Q: A tryptophan sits on a loop of this secreted protein, beside strands bearing leucines and a phenylalanine. What does that site want from a nanobody?

The target: MKLLSSILISCALFSGIAQASSSQAWNEQRQQMLKACLTASQFKNAHARGKPAEFDDQAGMSALLIEGVYPQKHMQQRTGTELCLYDRQHQRAFVSEWSPEAK

The starting binder: QVQLVESGGGLVQAGGSLRLSCAASGYTVSIIFNGWYRQAPGKERELVAGISRNGSRTYYADSVKGRFTISRDNAKNTVYLQMNSLKPEDTAVYYCAAIDADDDLELYWGQGTQVTVSS

Computed backbone of the complex, before any changes:
Amino acid sequence: MKLLSSILISCALFSGIAQASSSQAWNEQRQQMLKACLTASQFKNAHARGKPAEFDDQAGMSALLIEGVYPQKHMQQRTGTELCLYDRQHQRAFVSEWSPEAK
Amino acid sequence: QVQLVESGGGLVQAGGSLRLSCAASGYTVSIIFNGWYRQAPGKERELVAGISRNGSRTYYADSVKGRFTISRDNAKNTVYLQMNSLKPEDTAVYYCAAIDADDDLELYWGQGTQVTVSS
Repeated sequence: MKLLSSILISCALFSGIAQASSSQAWNEQRQQMLKACLTASQFKNAHARGKPAEFDDQAGMSALLIEGVYPQKHMQQRTGTELCLYDRQHQRAFVSEWSPEAK
Repeated sequence: QVQLVESGGGLVQAGGSLRLSCAASGYTVSIIFNGWYRQAPGKERELVAGISRNGSRTYYADSVKGRFTISRDNAKNTVYLQMNSLKPEDTAVYYCAAIDADDDLELYWGQGTQVTVSS
């Protein structure tokens, strides 16, 4: 009379975190830049617009457009744009006014 | 096309002062950032001061904060770096930089000016 014991080998649940991808490091760098840029922005509801731009290697700087709403009451909730400049060497951001050429 | 010309470098004793100038020429109306970088021999180029288009925002590296002051005169298309309380560690070639935002973001460099601080 038969009955085979089923060998249930439960594969132990593994939290094998496959590690060390350069894409993970780049994602963290982009998140650092975004956080610094949004902190440096004057706007309410600030958010990034488009993708970051990189300058030449000697500058060590990235640029990111930031959009949002002016916080001052006299601006009547007008939207605006800033250029965020991120210094990768010092991990700091500062913003400049996005003022296209006026005729 | 933007051209940048630095001036005002030289030899100075520790504790002294220098004022660097950066004159911009060409199509300057879309410049949105000016900065001063420095490079000592064997080191990477470092941003030490920056200023926004209208002058309302400034940046300083921690190593120069309180000693260096960036300013601009838009009527002359000129950016200045006042360097006070100079230390031998400030010895470097100083480069003016500008970011132009016409079509693409483009960065322009001057030729550099030597600053040497003797002890």

A: Every structure and binding change here comes from computational prediction, with nothing measured. Numbering is sequential, including for the nanobody. That tryptophan is target Trp98, and the binder's three CDR loops and part of its framework cover the surface around it.

Q: Would p.Asp100Ala/p.Leu105Phe, in CDR3, be a step backward?

A: No, a predicted step forward, and it becomes the working design. Phe105 keeps the leucine's contacts with target Phe55, Leu83 and Trp98 and adds Leu65. A broader ring plausibly fills this hydrophobic patch better. Position 100 makes no lasting contact either way, but its contribution cannot be separated.

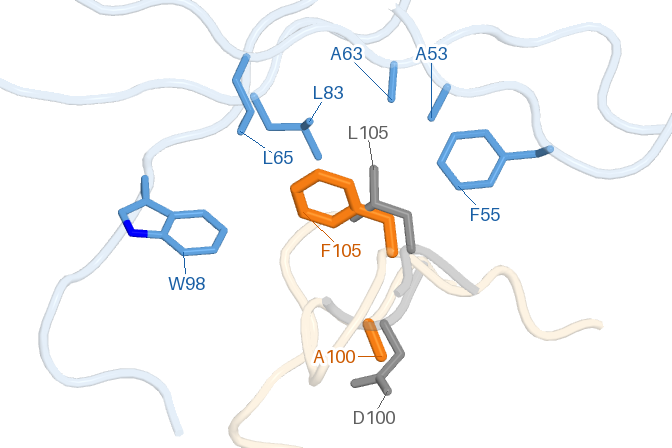
p.Asp100Ala/p.Leu105Phe near target Phe55, Leu65, Leu83 and Trp98, with old side chains gray, new ones orange and target residues blue. Dashes in these pictures mark polar contacts in a single prediction; a bond that most other predictions lack is treated as absent in the text.

Q: I need a binder at least as good as the working design. Does p.Ser30Tyr/p.Arg57Leu clear that bar?

A: No, it is predicted to fall far short. In CDR1, Tyr30 gains contact with target Ser99 and Pro100. In CDR2, Leu57 still touches target Phe94 and Val95 but loses arginine's salt bridge to Glu82. Binder Phe33 also leaves target Phe94. Either mutation could be responsible.

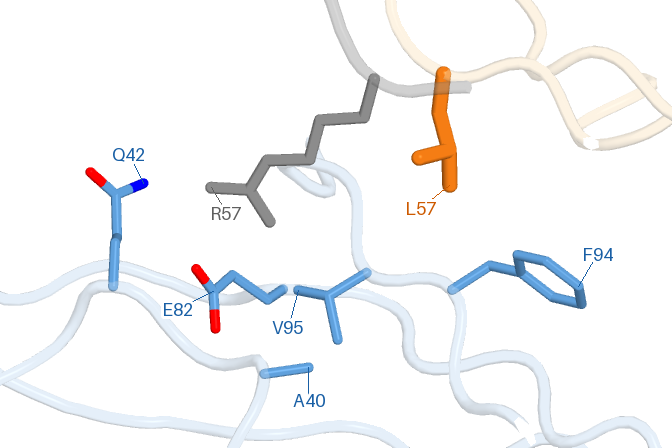
p.Arg57Leu near target Glu82, Phe94 and Val95.

Q: Does p.Ser30Ala strengthen binding?

A: No, predicted binding stays about the same, so serine remains. Alanine touches target Lys103, apparently too peripheral a contact to matter.

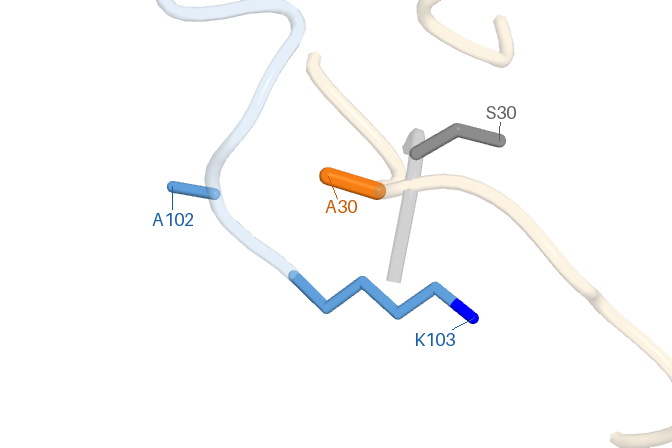
p.Ser30Ala near target Ala102 and Lys103.

Q: Is p.Arg53Gly/p.Arg57Lys/p.Ala101His likely to strengthen binding?

A: Yes, the prediction improves, and all three carry forward. In CDR3, His101 rests against target Trp98, which alanine only grazed, so ring against ring may help. In CDR2, Gly53 gives up backbone hydrogen bonds to target Ser96 and Glu97, while Lys57 lies against Phe94 and Ser96 without the Glu82 salt bridge. That bridge therefore looks dispensable, though no single mutation can claim the gain.

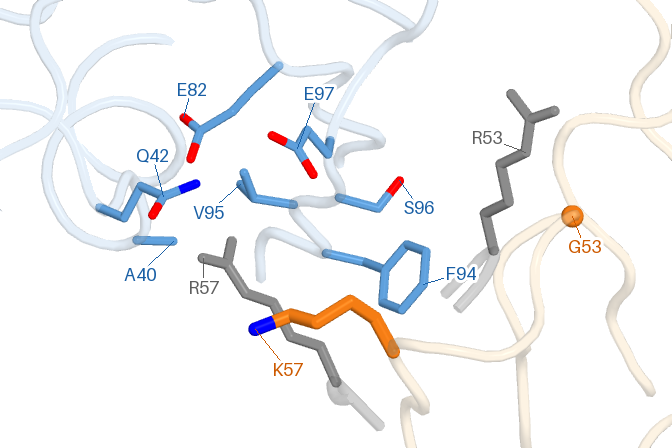
p.Arg53Gly/p.Arg57Lys near target Glu82, Phe94, Ser96 and Glu97.

Q: After p.His101Leu/p.Asp102Trp/p.Phe105Leu, does the binder attach better?

A: No, much less well in the model, and its pose shifts. Leu101 meets target Leu65 instead of Trp98, Leu105 loses Phe55 and Trp98, and Trp102 finds no stable partner. Removing both CDR3 rings may loosen the hold on the target's aromatic residues.

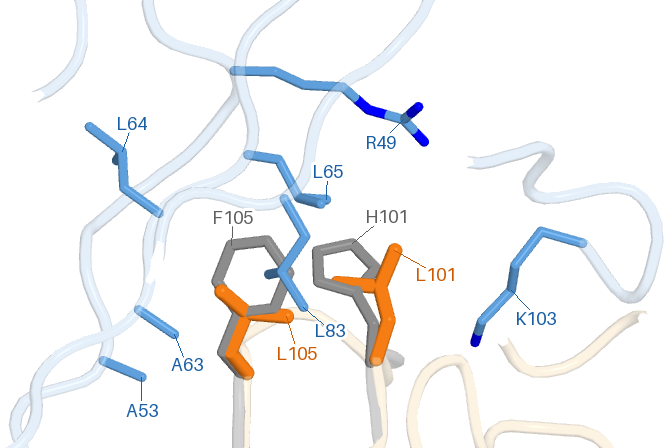
p.His101Leu/p.Phe105Leu near target Ala53, Leu65 and Leu83, with the old binder overlaid on the new pose.

Q: If p.Tyr59Phe/p.Phe105Met/p.Leu107Ala were made, would binding suffer?

A: Yes, predicted binding suffers badly, and no reliable pose emerges. CDR2 loses the Tyr59 hydroxyl that bonded to target Asp87 and His90. CDR3 loses the Phe105 ring and the leucine that touched target Phe55. Any of these could matter.

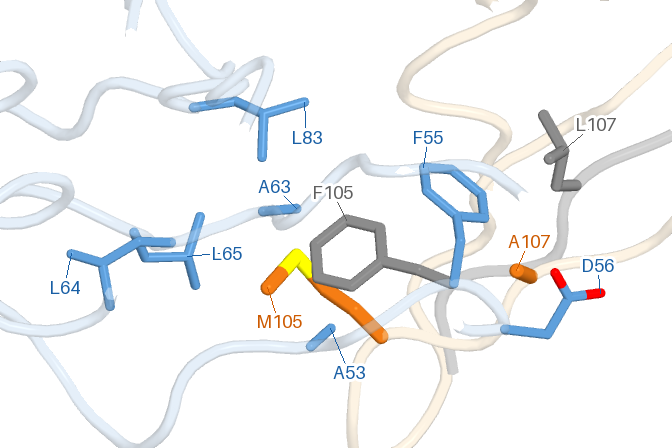
p.Phe105Met/p.Leu107Ala near target Phe55, Leu65 and Leu83.

Q: Would p.Ile32Leu/p.Ile99Val set the binder back?

A: Yes, modelled binding worsens. In CDR1, Leu32 keeps target Leu83 and Trp98 and adds a backbone hydrogen bond to Ser96. In CDR3, the shorter Val99 keeps target Phe55 but no longer reaches Leu85. That may leave a gap, though Leu32 could share the blame.

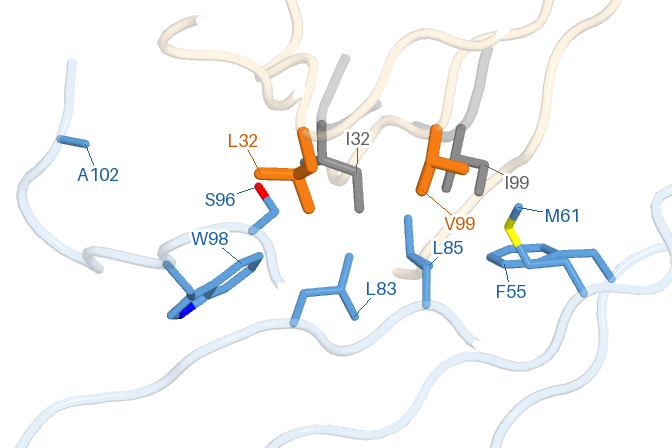
p.Ile32Leu/p.Ile99Val near target Phe55, Leu83, Leu85 and Trp98.

Q: Does p.Phe33Ile/p.Ser52Ile at least match the working design?

A: No, the prediction is far worse, with no trustworthy pose. Phe33 in CDR1 lay against target Met61, Leu85 and Phe94, and Ser52 in CDR2 also touched Phe94. Isoleucine may cover too little at 33, crowd the interface at 52, or both.

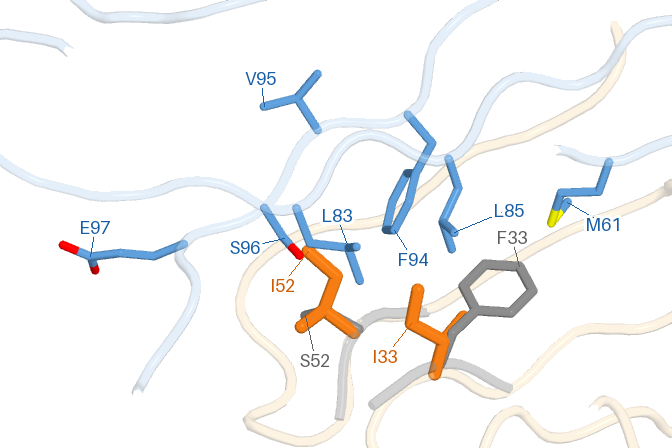
p.Phe33Ile/p.Ser52Ile near target Met61, Leu85 and Phe94, with the variant overlaid on the earlier pose.

Q: Does p.Ile32Leu/p.His101Glu/p.Phe105Leu tighten binding?

A: No, computed binding gets weaker. All three still touch target Trp98, but Leu32 loses Leu83 while bonding through its backbone to Ser96, and Leu105 loses Ala53 and Ala63. Thinner hydrophobic coverage is a plausible cause, as is a carboxylate replacing the ring beside that tryptophan.

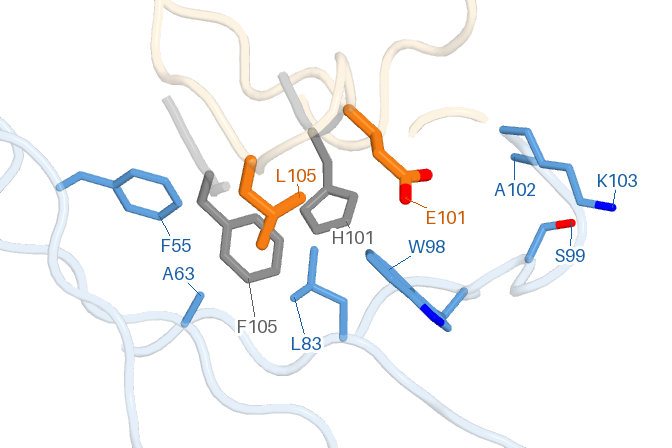
p.His101Glu/p.Phe105Leu near target Phe55, Ala63, Leu83 and Trp98.

Q: Is p.Phe33Trp/p.Ser52Leu likely to help?

A: No, it is expected to weaken binding. Trp33 keeps target Met61 and Leu85, but both new residues lose Phe94, and Leu52 only skims the surface. Framework Glu46 also parts from target Gln89 and His90. Together, the bulkier side chains may keep the binder from seating closely.

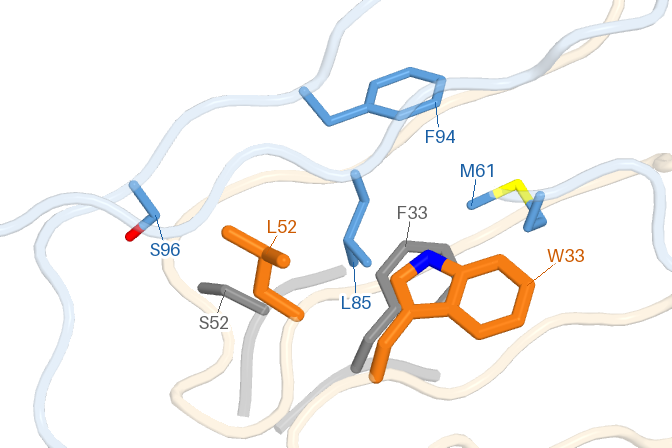
p.Phe33Trp/p.Ser52Leu near target Met61, Leu85 and Phe94.

Q: With p.Phe33Leu alone, does the binder hold on better?

A: No, it is predicted to hold far less well, and its placement becomes uncertain. This round isolates position 33. Leucine is hydrophobic too, so spanning target Met61, Leu85 and Phe94 probably takes the size and flat shape of a phenyl ring.

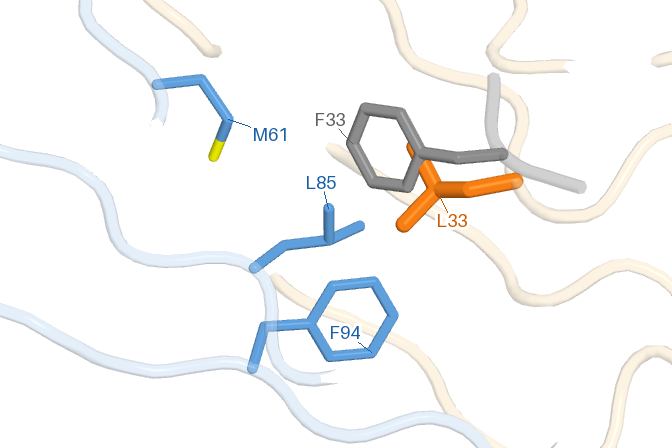
p.Phe33Leu near target Met61, Leu85 and Phe94.

Q: Would binding suffer with p.Ile32Gln/p.Thr58Ile/p.Tyr59Arg?

A: Yes, severely, by the prediction. Polar Gln32 leaves target Leu83 for Ser99 while keeping Trp98. Position 58 in CDR2 hardly meets target Phe94 either way. Arg59 trades the hydrogen bonds to target Asp87 and His90 for one to the Ala93 backbone. This round cannot apportion the loss.

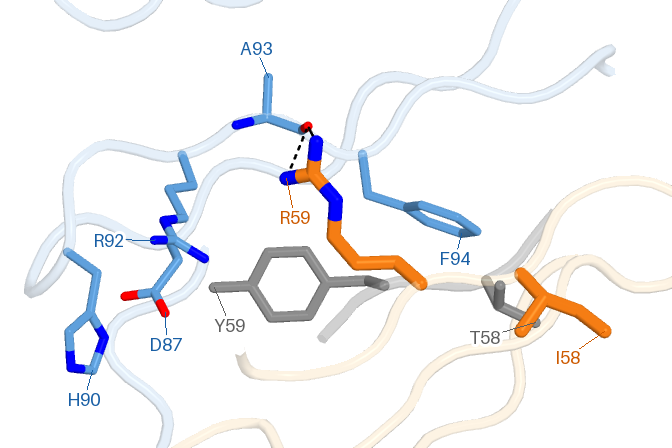
p.Thr58Ile/p.Tyr59Arg near target Asp87, His90, Ala93 and Phe94.

Q: Would p.Tyr59Arg by itself be a step backward?

A: Yes, a large one in the model. Arginine again bonds to the target's Ala93 backbone and keeps Phe94, but loses Asp87, His90 and Arg92. Tyrosine probably suits this spot because its ring lies against target Arg92 and Phe94 while positioning a hydroxyl for hydrogen bonding. Arginine also brings positive charge toward Arg92.

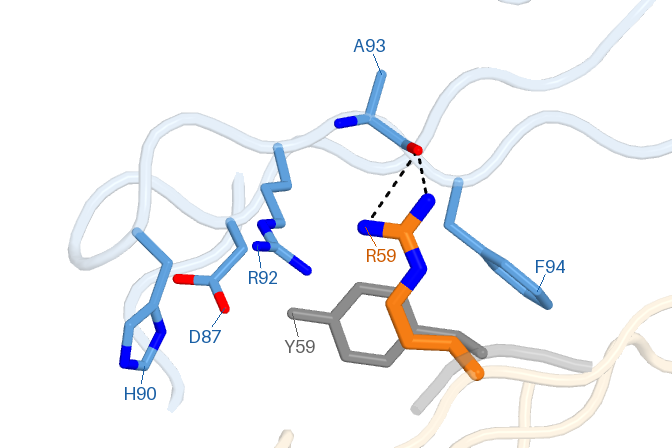
p.Tyr59Arg near target Asp87, His90, Arg92 and Phe94.

Q: Does p.Ile32Val measure up to the working design?

A: Yes, it is predicted to surpass it, and Val32 is kept. Valine touches target Leu83 and Trp98 just as isoleucine did, so the contacts do not explain the gain. A smaller branched side chain may simply fit more comfortably.

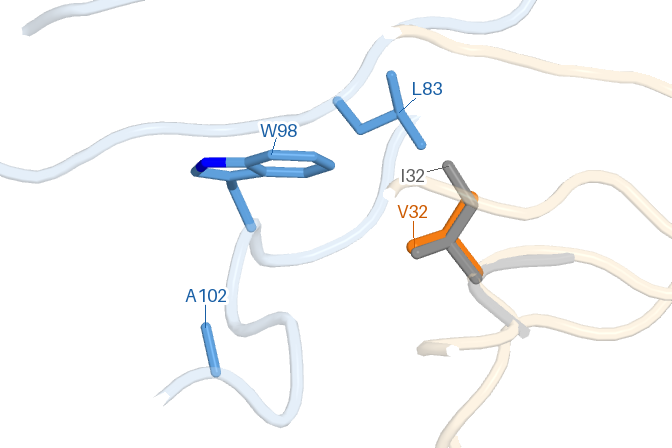
p.Ile32Val near target Leu83 and Trp98.

Q: Does p.Val29Phe/p.Asn34Met, in CDR1, strengthen binding?

A: No, modelled binding is about the same, and neither is adopted. Phe29 reaches target Lys103 at the edge of the site, to no evident benefit. Position 34 has no regular partner before or after.

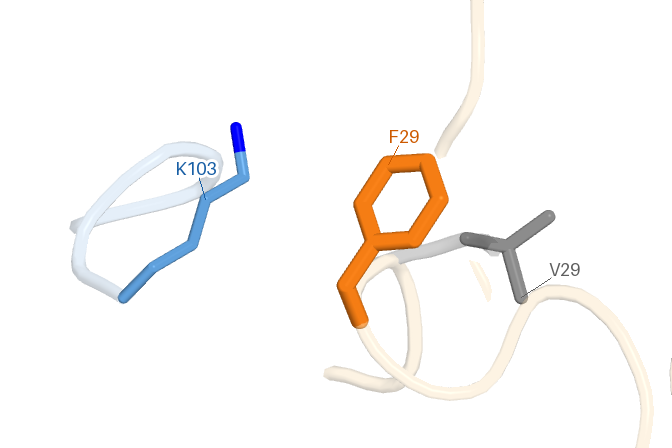
p.Val29Phe near target Lys103, with the old binder overlaid on the new pose.

Q: Is p.Asp104Gly likely to improve binding?

A: No, it is predicted to be neutral, so aspartate stays. Although next to Phe105 in CDR3, neither residue engages the target consistently, which may be why removing the charge matters little.

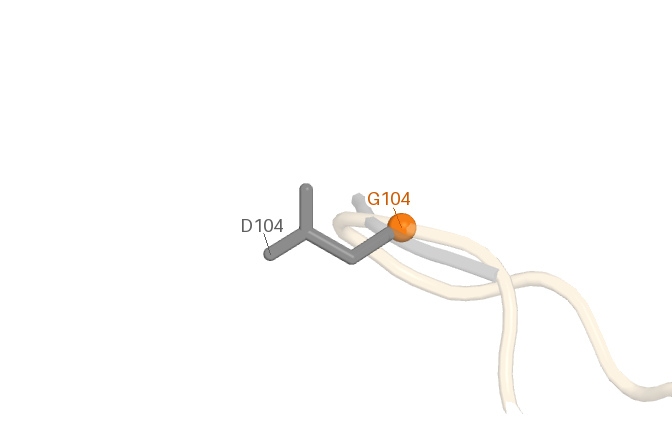
p.Asp104Gly, with no target residue close enough to draw.

Q: After p.Val29Phe/p.Asn34Met/p.Asn54Ser, does the binder attach better?

A: No, about as before in the prediction, and the working design stands. None of these positions, including 54 in CDR2, keeps a target contact. Even Phe29's touch on target Lys103 is absent, suggesting it was incidental.

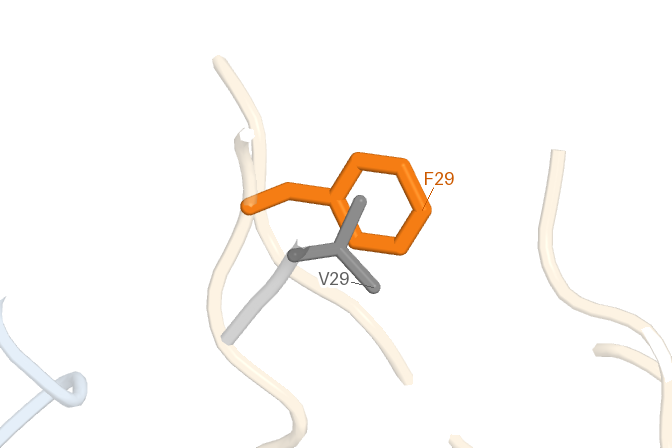
p.Val29Phe, with no target residue close enough to draw.

Q: Would p.Asn34Met alone hurt binding?

A: No, computed binding holds steady, and asparagine remains. Methionine finds no partner either. Neighbouring Phe33 loses target Met61, so that particular contact seems expendable here.

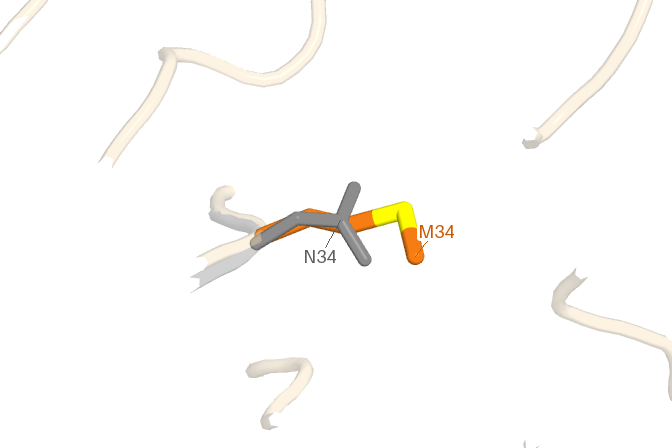
p.Asn34Met, with no target residue close enough to draw.

Q: Would p.Asp103Gly be a step backward?

A: No, the model has it standing still, so it is not carried forward. Neither aspartate nor glycine makes lasting contact from this CDR3 position, which probably explains the indifference.

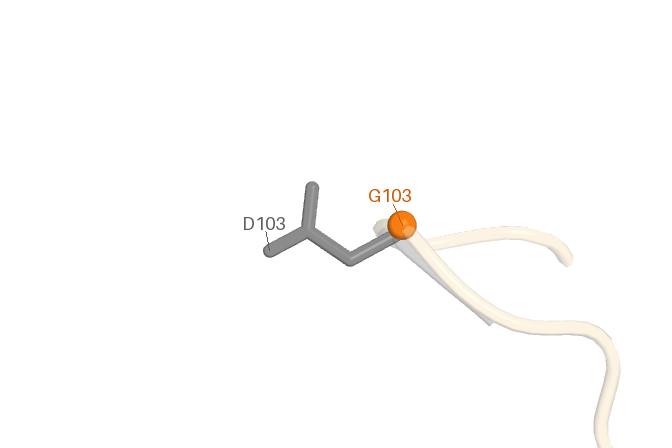
p.Asp103Gly, with no target residue close enough to draw.

Q: Which design comes out best overall?

A: The one carrying p.Ile32Val/p.Arg53Gly/p.Arg57Lys/p.Asp100Ala/p.Ala101His/p.Leu105Phe. It is predicted to bind far better than the start, with a confidently modelled interface.

Its sequence: QVQLVESGGGLVQAGGSLRLSCAASGYTVSIVFNGWYRQAPGKERELVAGISGNGSKTYYADSVKGRFTISRDNAKNTVYLQMNSLKPEDTAVYYCAAIAHDDDFELYWGQGTQVTVSS

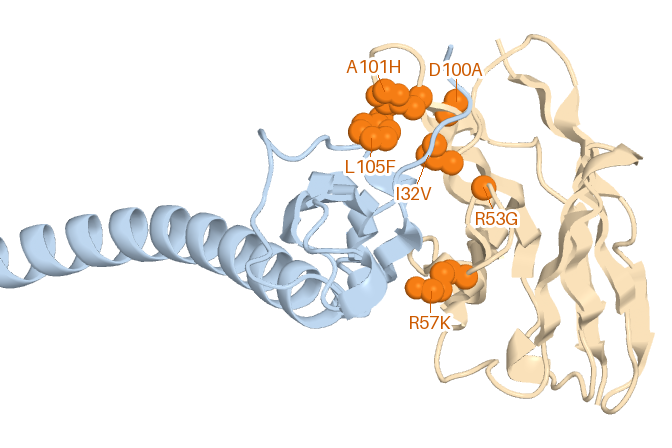
The whole final complex, with the target pale blue, the binder pale orange and side chains that differ from the start as orange spheres.

Q: So what does this target want from a binder?

A: The predictions favor closely fitted hydrophobic side chains with well-placed hydrogen bonds alongside. The clearest preferences are phenylalanine at binder position 33, over target Met61, Leu85 and Phe94; tyrosine at 59, bonding to target Asp87 and His90; and compact valine at 32, against target Leu83 and Trp98.

Evidence from combined mutations also favors Phe105 in the patch around target Phe55 and Leu83, His101 against target Trp98, Ile99 reaching target Leu85, and a small serine at 52. Framework residues Tyr37, Arg45, Glu46, Asp62 and Trp109 add polar contacts, though no round varies them.

The predictions argue against replacing the rings at 33 or 105 with aliphatic side chains, putting arginine at 59, or enlarging 33 and 52 together. The substitutions at 29, 34, 54, 103 and 104, away from the core of the interface, offer no predicted gain.